Mutating a helical minibinder against NapF

The target was the ferredoxin-type protein NapF from Roseobacteraceae, and the sequence used may represent one domain of it. Its binding site combined short helical stretches with loops, offering both hydrophobic and charged side chains. All structures and binding outcomes described here were predicted by computation, and none was measured in an experiment.

Target sequence: MATSTNRRNFLRAKFHIADLPRPPGAVGISRFSGLCDGCGDCLDACPEGILRKDSQGLAVLDLKSGACSFCGDCIQACQTGALTEEARADWDWVARIQGGCLSLNAVACRTCQDFCDEQAIRFRLEPGGRARPLIDETACTGCGACAAACPAGAIDFARMETNELEATA

Starting binder, 87 residues: GPQKKFERKELERRKLFRYKKRNLERDYKNIERSILRQGGEGLERRLRRAKRHYRRKKHVMWRRHARKFKELYREYLEERRRERRRQ

Structure prediction before any mutation:
């Protein structure tokens, strides 16, 4: 019988959500889960149409469908304080290249570089006709343009290594 | 062979994209400059609308550029398969 314990774990699980790219301006992850009510106003307000609801109904960016312009319209639409202008500076997502990248598999491709307005992506030639994309994390804004353009879906996103959890280790 | 043909077409695709992107950016800057010269009420709103329109056009061009890659890559894979069957 796990009714009582499951209720506490359920409440903690609601406030312990997956660390995904939330709209820029999202407050800290535990506060965000308690404040976001899943209303969808930010989804409707996004001019790029890249906001979705995750499995718990909370706002998340789909950076494989388009790029964030960092316009702040989602913040202005939010009525609960889950998104704030002050928290906008806490955005620290950067692109990561995965093994499915065509260039890593000897197929000439530079599409991600073509879409990067920050010029954060360079290529290092490797043996066998391969080229390795290198992402300058200090120049990368985490906008998603490269992932949305990737023909192999080989780009995802992670926080820079200096995120709060790694800083306390 | 198929790989060199693909690489040549990919280079041309990227050249065309860079040209079109540069033109789009130039056109946007001209519009922005015109709005700033006019000034007046609603200046910030008009600037935001111009930037949003630029981003929509960029998105359309972006999707076409990515779609063309998939077309070229599919053609490459098909030609490579035909070459292997002849060998």
């Amino acid at each position: 019988m796990a009714t009582s314990t499951n209720r506490r774990n359920f409440l903690r699980a609601k406030f312990h959500i997956a660390d995904l790219p939330r709209p820029p301006g999202a407050v800290g992850i535990s506060r965000f889960s308690g404040l976001c009510d899943g209303c969808g106003d930010c989804l409707d307000a996004c001019p790029e149409g890249i906001l979705r609801k995750d499995s718990q109904g909370l706002a998340v960016l789909d950076l494989k469908s388009g790029a964030c312009s960092f316009c702040g319209d989602c913040i202005q639409a939010c009525q609960t304080g889950a998104l704030t202008e002050e928290a906008r500076a806490d955005w620290d997502w950067v692109a990561r290249i995965q093994g499915g990248c065509l260039s890593l598999n000897a197929v000439a491709c530079r599409t991600c570089q073509d879409f990067c307005d920050e010029q954060a992506i360079r290529f290092r030639l490797e043996p066998g006709g391969r080229a390795r994309p290198l992402i300058d994390e200090t120049a990368c804004t985490g906008c998603g343009a490269c992932a949305a353009a990737c023909p192999a879906g080989a780009i995802d996103f992670a926080r820079m290594e200096t995120n709060e959890l790694e800083a306390t280790a | 062979g198929p790989q060199k043909k693909f690489e040549r077409k990919e280079l041309e695709r990227r050249k065309l994209f860079r040209y079109k992107k540069r033109n789009l950016e130039r056109d946007y800057k001209n519009i922005e400059r015109s709005i700033l010269r006019q000034g007046g009420e609603g200046l910030e709103r008009r600037l935001r609308r111009a930037k949003r329109h630029y981003r929509r056009k960029k998105h359309v061009m972006w999707r076409r550029h990515a779609r063309k890659f998939k077309e070229l890559y599919r053609e490459y894979l098909e030609e490579r398969r035909r070459e292997r069957r002849r060998q």

The target's site included the acidic D114 and D117, the aromatic F115, and nonpolar surface around L102, V107, A148, A149 and P151. The binder met it with two helices. Each design added a binder mutation to the best design so far and was compared with it.

F17S was predicted to be strongly deleterious. In the first helix, F17 had rested against target D114 and F115, whereas serine only grazed F115. Binder R13 also lost its hydrogen bond to target T111. A small polar side chain probably could not cover the surface that the phenyl ring had buried.

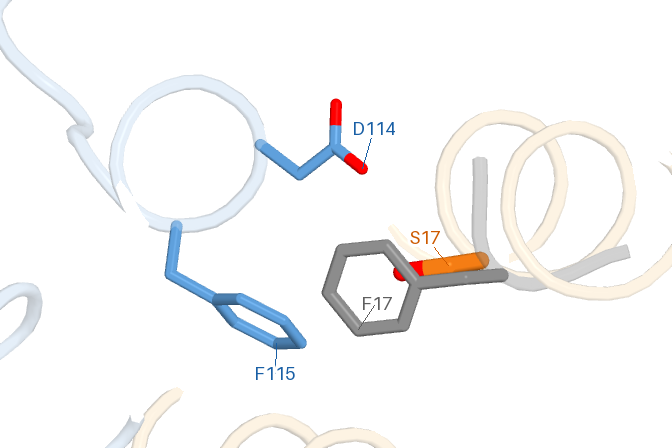
F17S beside target D114 and F115, with the old side chain in gray, the new one in orange and target residues in blue. These views use one predicted model apiece and draw its polar contacts as dashes; the text counts only contacts that most of the models share.

R14Q gave a large predicted loss. R14, in the first helix, had formed a salt bridge with target D114 and a hydrogen bond with Q113, while lying against the like-charged R110. The glutamine variant could not be placed reliably on the target, so its contacts were unknown. Loss of the charge pair was a plausible cause.

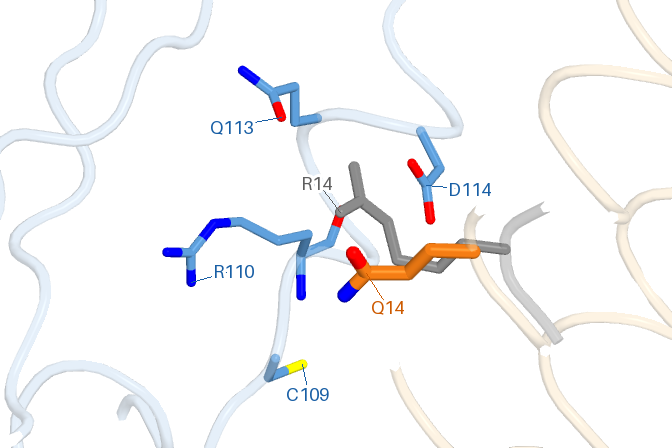
R14Q with target C109, R110, Q113 and D114.

W62Y was predicted to strengthen binding. The tryptophan in the second helix had touched target A67, F115, A145, A148 and A149. Tyrosine gave up the alanines, stayed against F115 and made a hydrogen bond to D117. Its ring and hydroxyl seemed to suit a spot where an aromatic residue bordered a carboxylate. This became the best design so far.

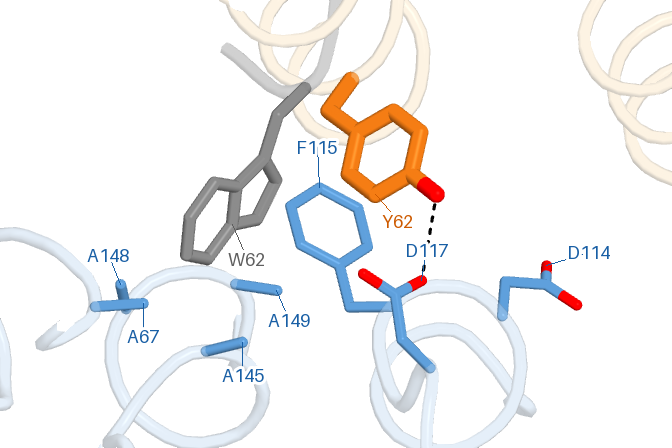
W62Y with target A67, D114, F115, D117, A145, A148 and A149.

With A66H, predicted affinity was much lower. A66, one turn along the second helix from Y62, had sat against target F115. The model gave no dependable bound arrangement for the histidine variant. A bulky, polar ring may have been too much for a space that had held a methyl group.

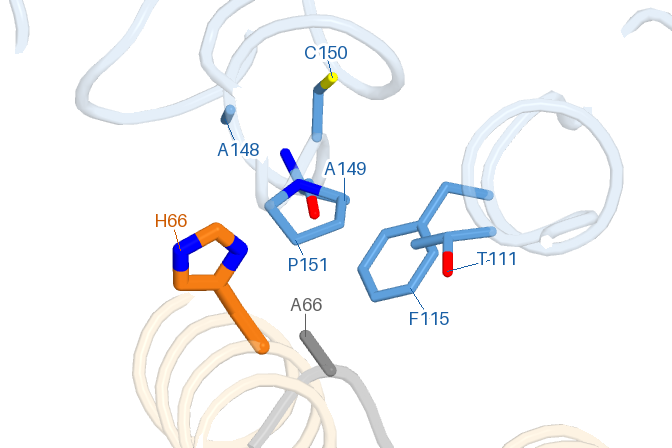
A66H with target T111, F115, A148, A149, C150 and P151.

R14Q, now made in the design carrying Y62, was again expected to give a much weaker binder. This time the contacts could be read: glutamine still touched target R110 but had neither the salt bridge to D114 nor the hydrogen bond to Q113. Those interactions apparently outweighed any repulsion between the two arginines.

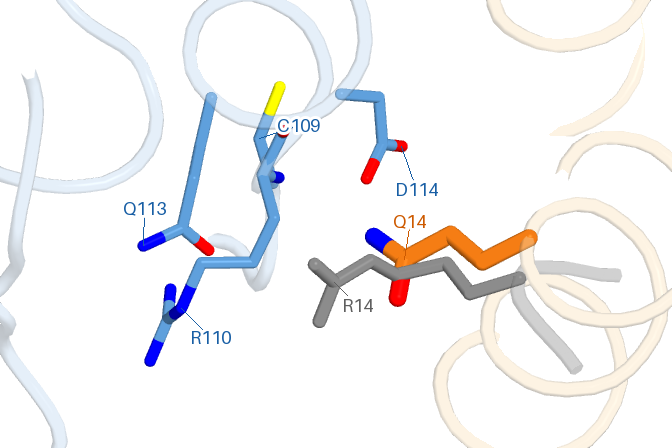
R14Q in the Y62 background, with target C109, R110, Q113 and D114.

Y73V was predicted to weaken binding greatly. Y73, farther along the second helix, had lain against target L102 and V107, while valine only brushed L102. The short, branched side chain probably lost the ring's reach and offered no other interaction in exchange.

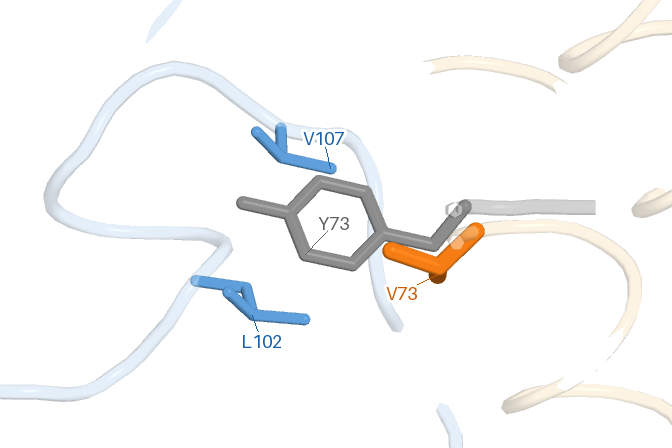
Y73V with target L102 and V107.

E10A was predicted to be beneficial. E10, in the first helix, had made only marginal contact with target A108, C109 and R110, and alanine made no lasting contact. The binder shifted on the target, however. Binder Q3 gained a hydrogen bond to the target's A106 backbone and contact with V107, and binder F6 moved from target A108 to L102. Binder R14 no longer had its charge close to target R110, although binder H65 lost its hydrogen bond to target D114. Trimming the glutamate may have let the helix settle more favorably. The best design so far now carried W62Y+E10A.

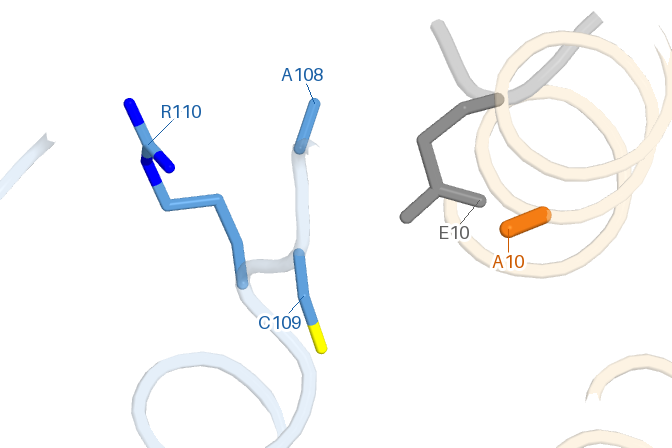
E10A with target A108, C109 and R110.

A66I brought a predicted loss. Alanine had touched target F115 and A149, and isoleucine added A148. Elsewhere, binder R14 lost its hydrogen bond to target Q113, and binder F69 moved from target F115 toward C109 and P151. Taken with the histidine result, this suggested that extra bulk at position 66 disturbed the fit even when it was hydrophobic.

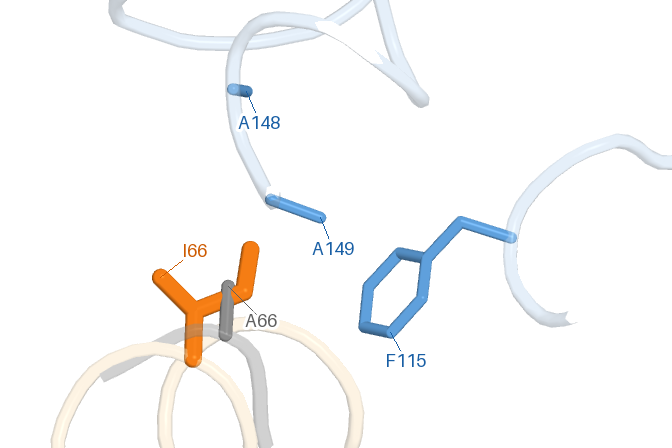
A66I with target F115, A148 and A149.

For K21A, predicted affinity was lower. K21 had reached from the first helix to form a hydrogen bond with the target's D114 backbone and a salt bridge with D117. Alanine made no persistent contact, and the bond from binder R14 to target Q113 also disappeared. The long, positively charged lysine appeared well matched to this acidic patch.

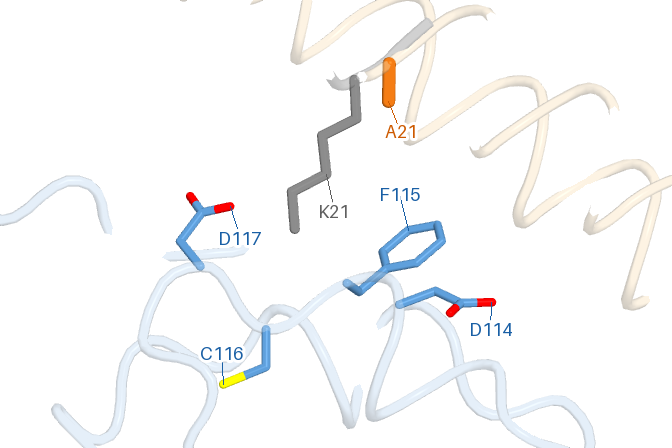
K21A with target D114, F115, C116 and D117.

Q3E was predicted to be neutral. Near the start of the first helix, glutamate kept the contact with target V107 but lost glutamine's hydrogen bond to the A106 backbone. That bond evidently contributed little, so it was unlikely to explain the earlier predicted gain from E10A by itself. Q3 was retained.

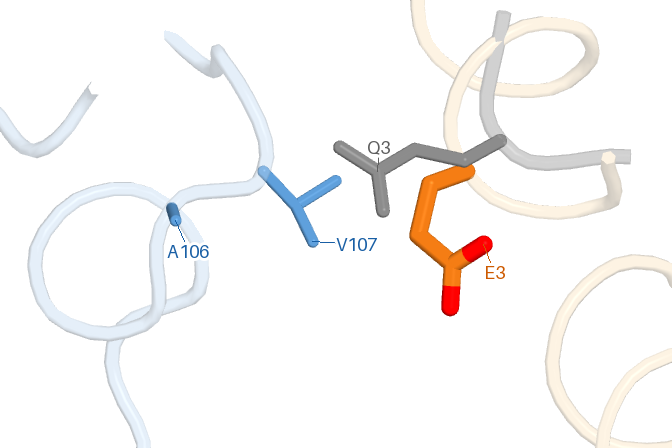
Q3E with target A106 and V107.

Y62W, which restored the original residue, was predicted to be deleterious. Tryptophan still lay against target F115 but lost tyrosine's contact and hydrogen bond with D117. Binder R14 also lost its bond to target Q113, and binder A66 its contact with target A149. The comparison thus favored tyrosine in both directions, consistent with a useful role for its hydroxyl.

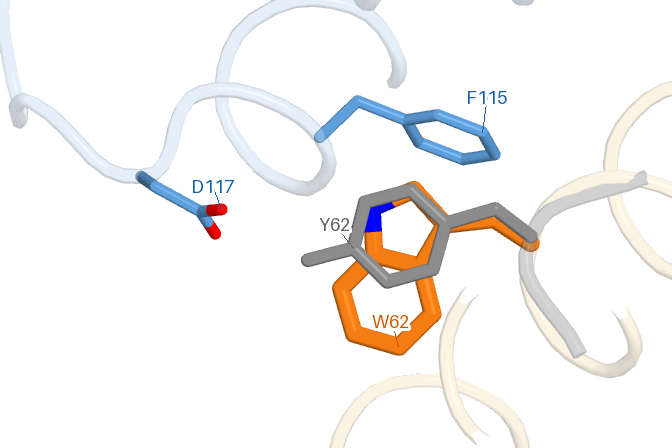
Y62W with target F115 and D117.

R86Q left predicted affinity essentially unchanged and was not kept. At the far end of the second helix, neither arginine nor glutamine stayed in touch with the target, so a charge here probably mattered little to the interface.

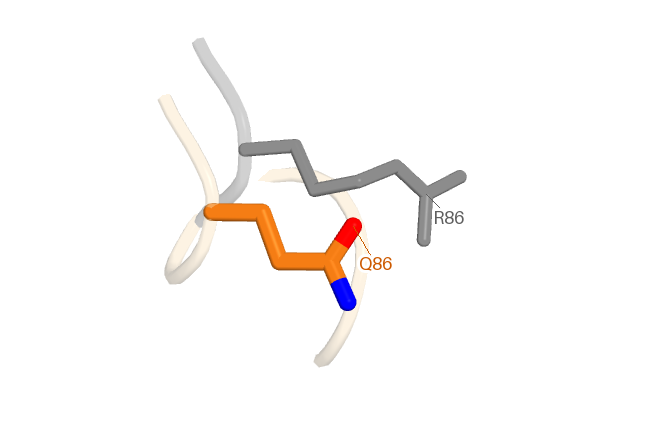
R86Q, with no target residue near enough to be drawn.

E7F was expected to make a far weaker binder. E7, in the first helix, had touched target A108 and formed a hydrogen bond to its backbone. Phenylalanine kept the contact but could not make the bond. Binder Q3 and F6 also lost their respective contacts with target V107 and L102, suggesting that the glutamate helped hold this end of the helix in place.

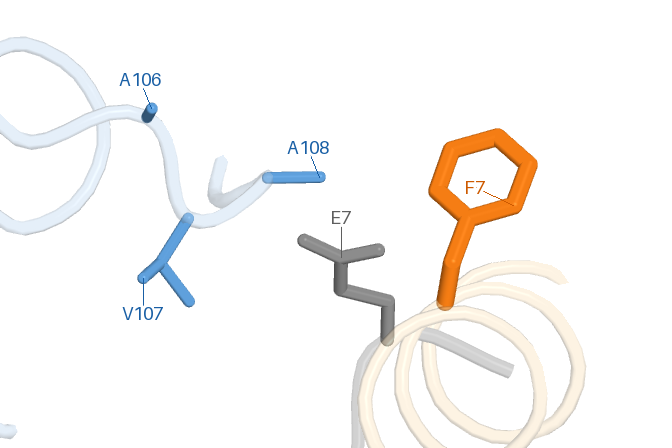
E7F with target A106, V107 and A108.

Y73N made no appreciable difference to predicted binding. In the current pose, tyrosine had contacted target L102, P151 and A152. Asparagine retained only P151 but added a hydrogen bond to its backbone. That bond may have made up for the lost ring, as valine's side chain could not, although valine had been tried before the pose shifted. Y73 stayed in the best design so far.

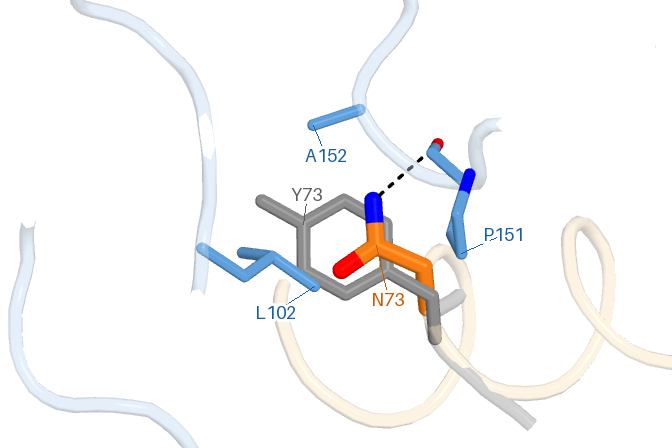
Y73N with target L102, P151 and A152.

R55H was predicted to be neutral and was not carried forward. In the second helix, arginine had rested on target C71, and histidine touched S69 instead. Neither formed a salt bridge or hydrogen bond with the target, so one modest contact seemed to replace another.

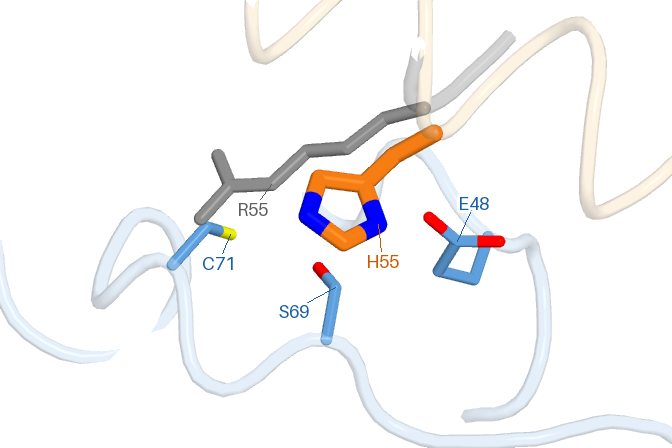
R55H with target E48, S69 and C71.

E7N produced a large predicted loss. Asparagine stayed against target A108 without the backbone hydrogen bond, and binder Q3 and F6 again lost their contacts with target V107 and L102. Since phenylalanine had done the same, the position seemed to need glutamate's particular reach or charge, and polarity alone was not enough.

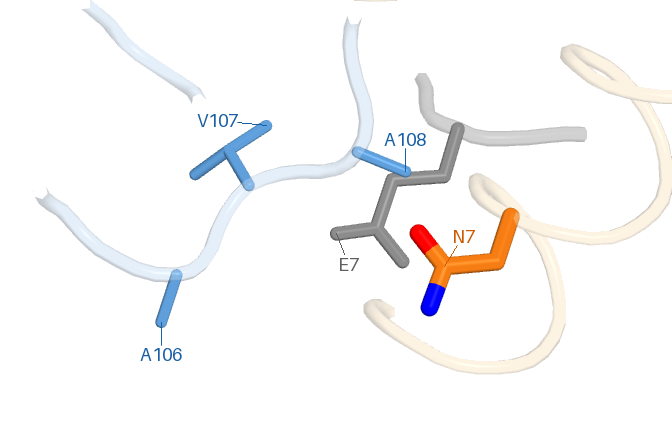
E7N with target A106, V107 and A108.

K58A was predicted to weaken binding. K58 in the second helix had formed a salt bridge with target D117, while alanine had no stable contact. Binder F69 also left target F115 for C109 and P151. As with K21A, removing a lysine from beside D117 appeared costly even though the other remained.

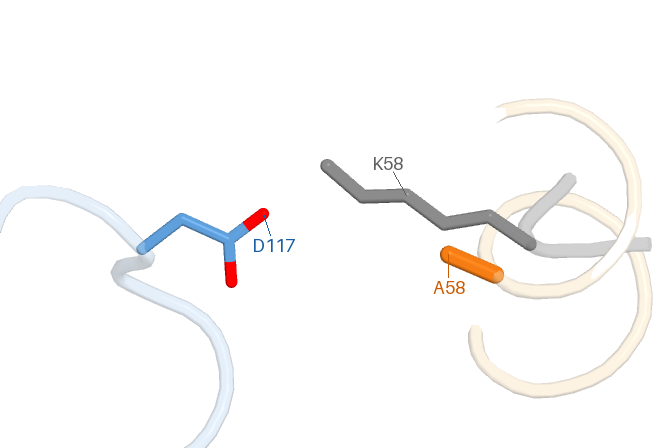
K58A with target D117.

The best design overall carried W62Y+E10A. It was expected to be a much stronger binder than the starting design, and its interface was modelled with confidence.

Final sequence: GPQKKFERKALERRKLFRYKKRNLERDYKNIERSILRQGGEGLERRLRRAKRHYRRKKHVMYRRHARKFKELYREYLEERRRERRRQ

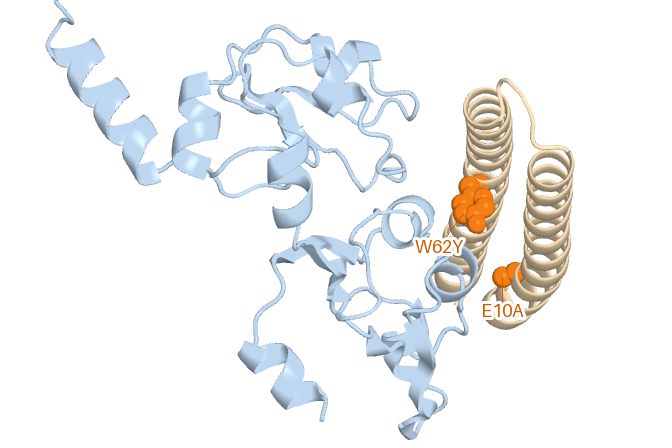
The final complex, with the target in pale blue, the binder in pale orange and the side chains that differ from the start as orange spheres.

The predictions favored a binder that surrounded the target's D114, F115 and D117 with complementary side chains. The acidic residues called for long, positive partners: binder R14 for target D114, and binder K21 and K58 for target D117. Target F115 was best served by an aromatic ring at binder position 17, a small alanine at 66 and a tyrosine at 62, whose hydroxyl also reached target D117.

Toward the edge of the site, the predictions favored glutamate at binder position 7, bonded to the target's A108 backbone, and alanine over glutamate at 10. Position 73 accepted either a tyrosine spanning target L102 and P151 or an asparagine bonded to the P151 backbone. Binder positions 3, 55 and 86 each tolerated the one substitution tried. The changes to avoid, by these predictions, were removing the positive charges at 14, 21 or 58, shrinking F17 to serine, enlarging A66, replacing E7, and placing tryptophan at 62 or valine at 73.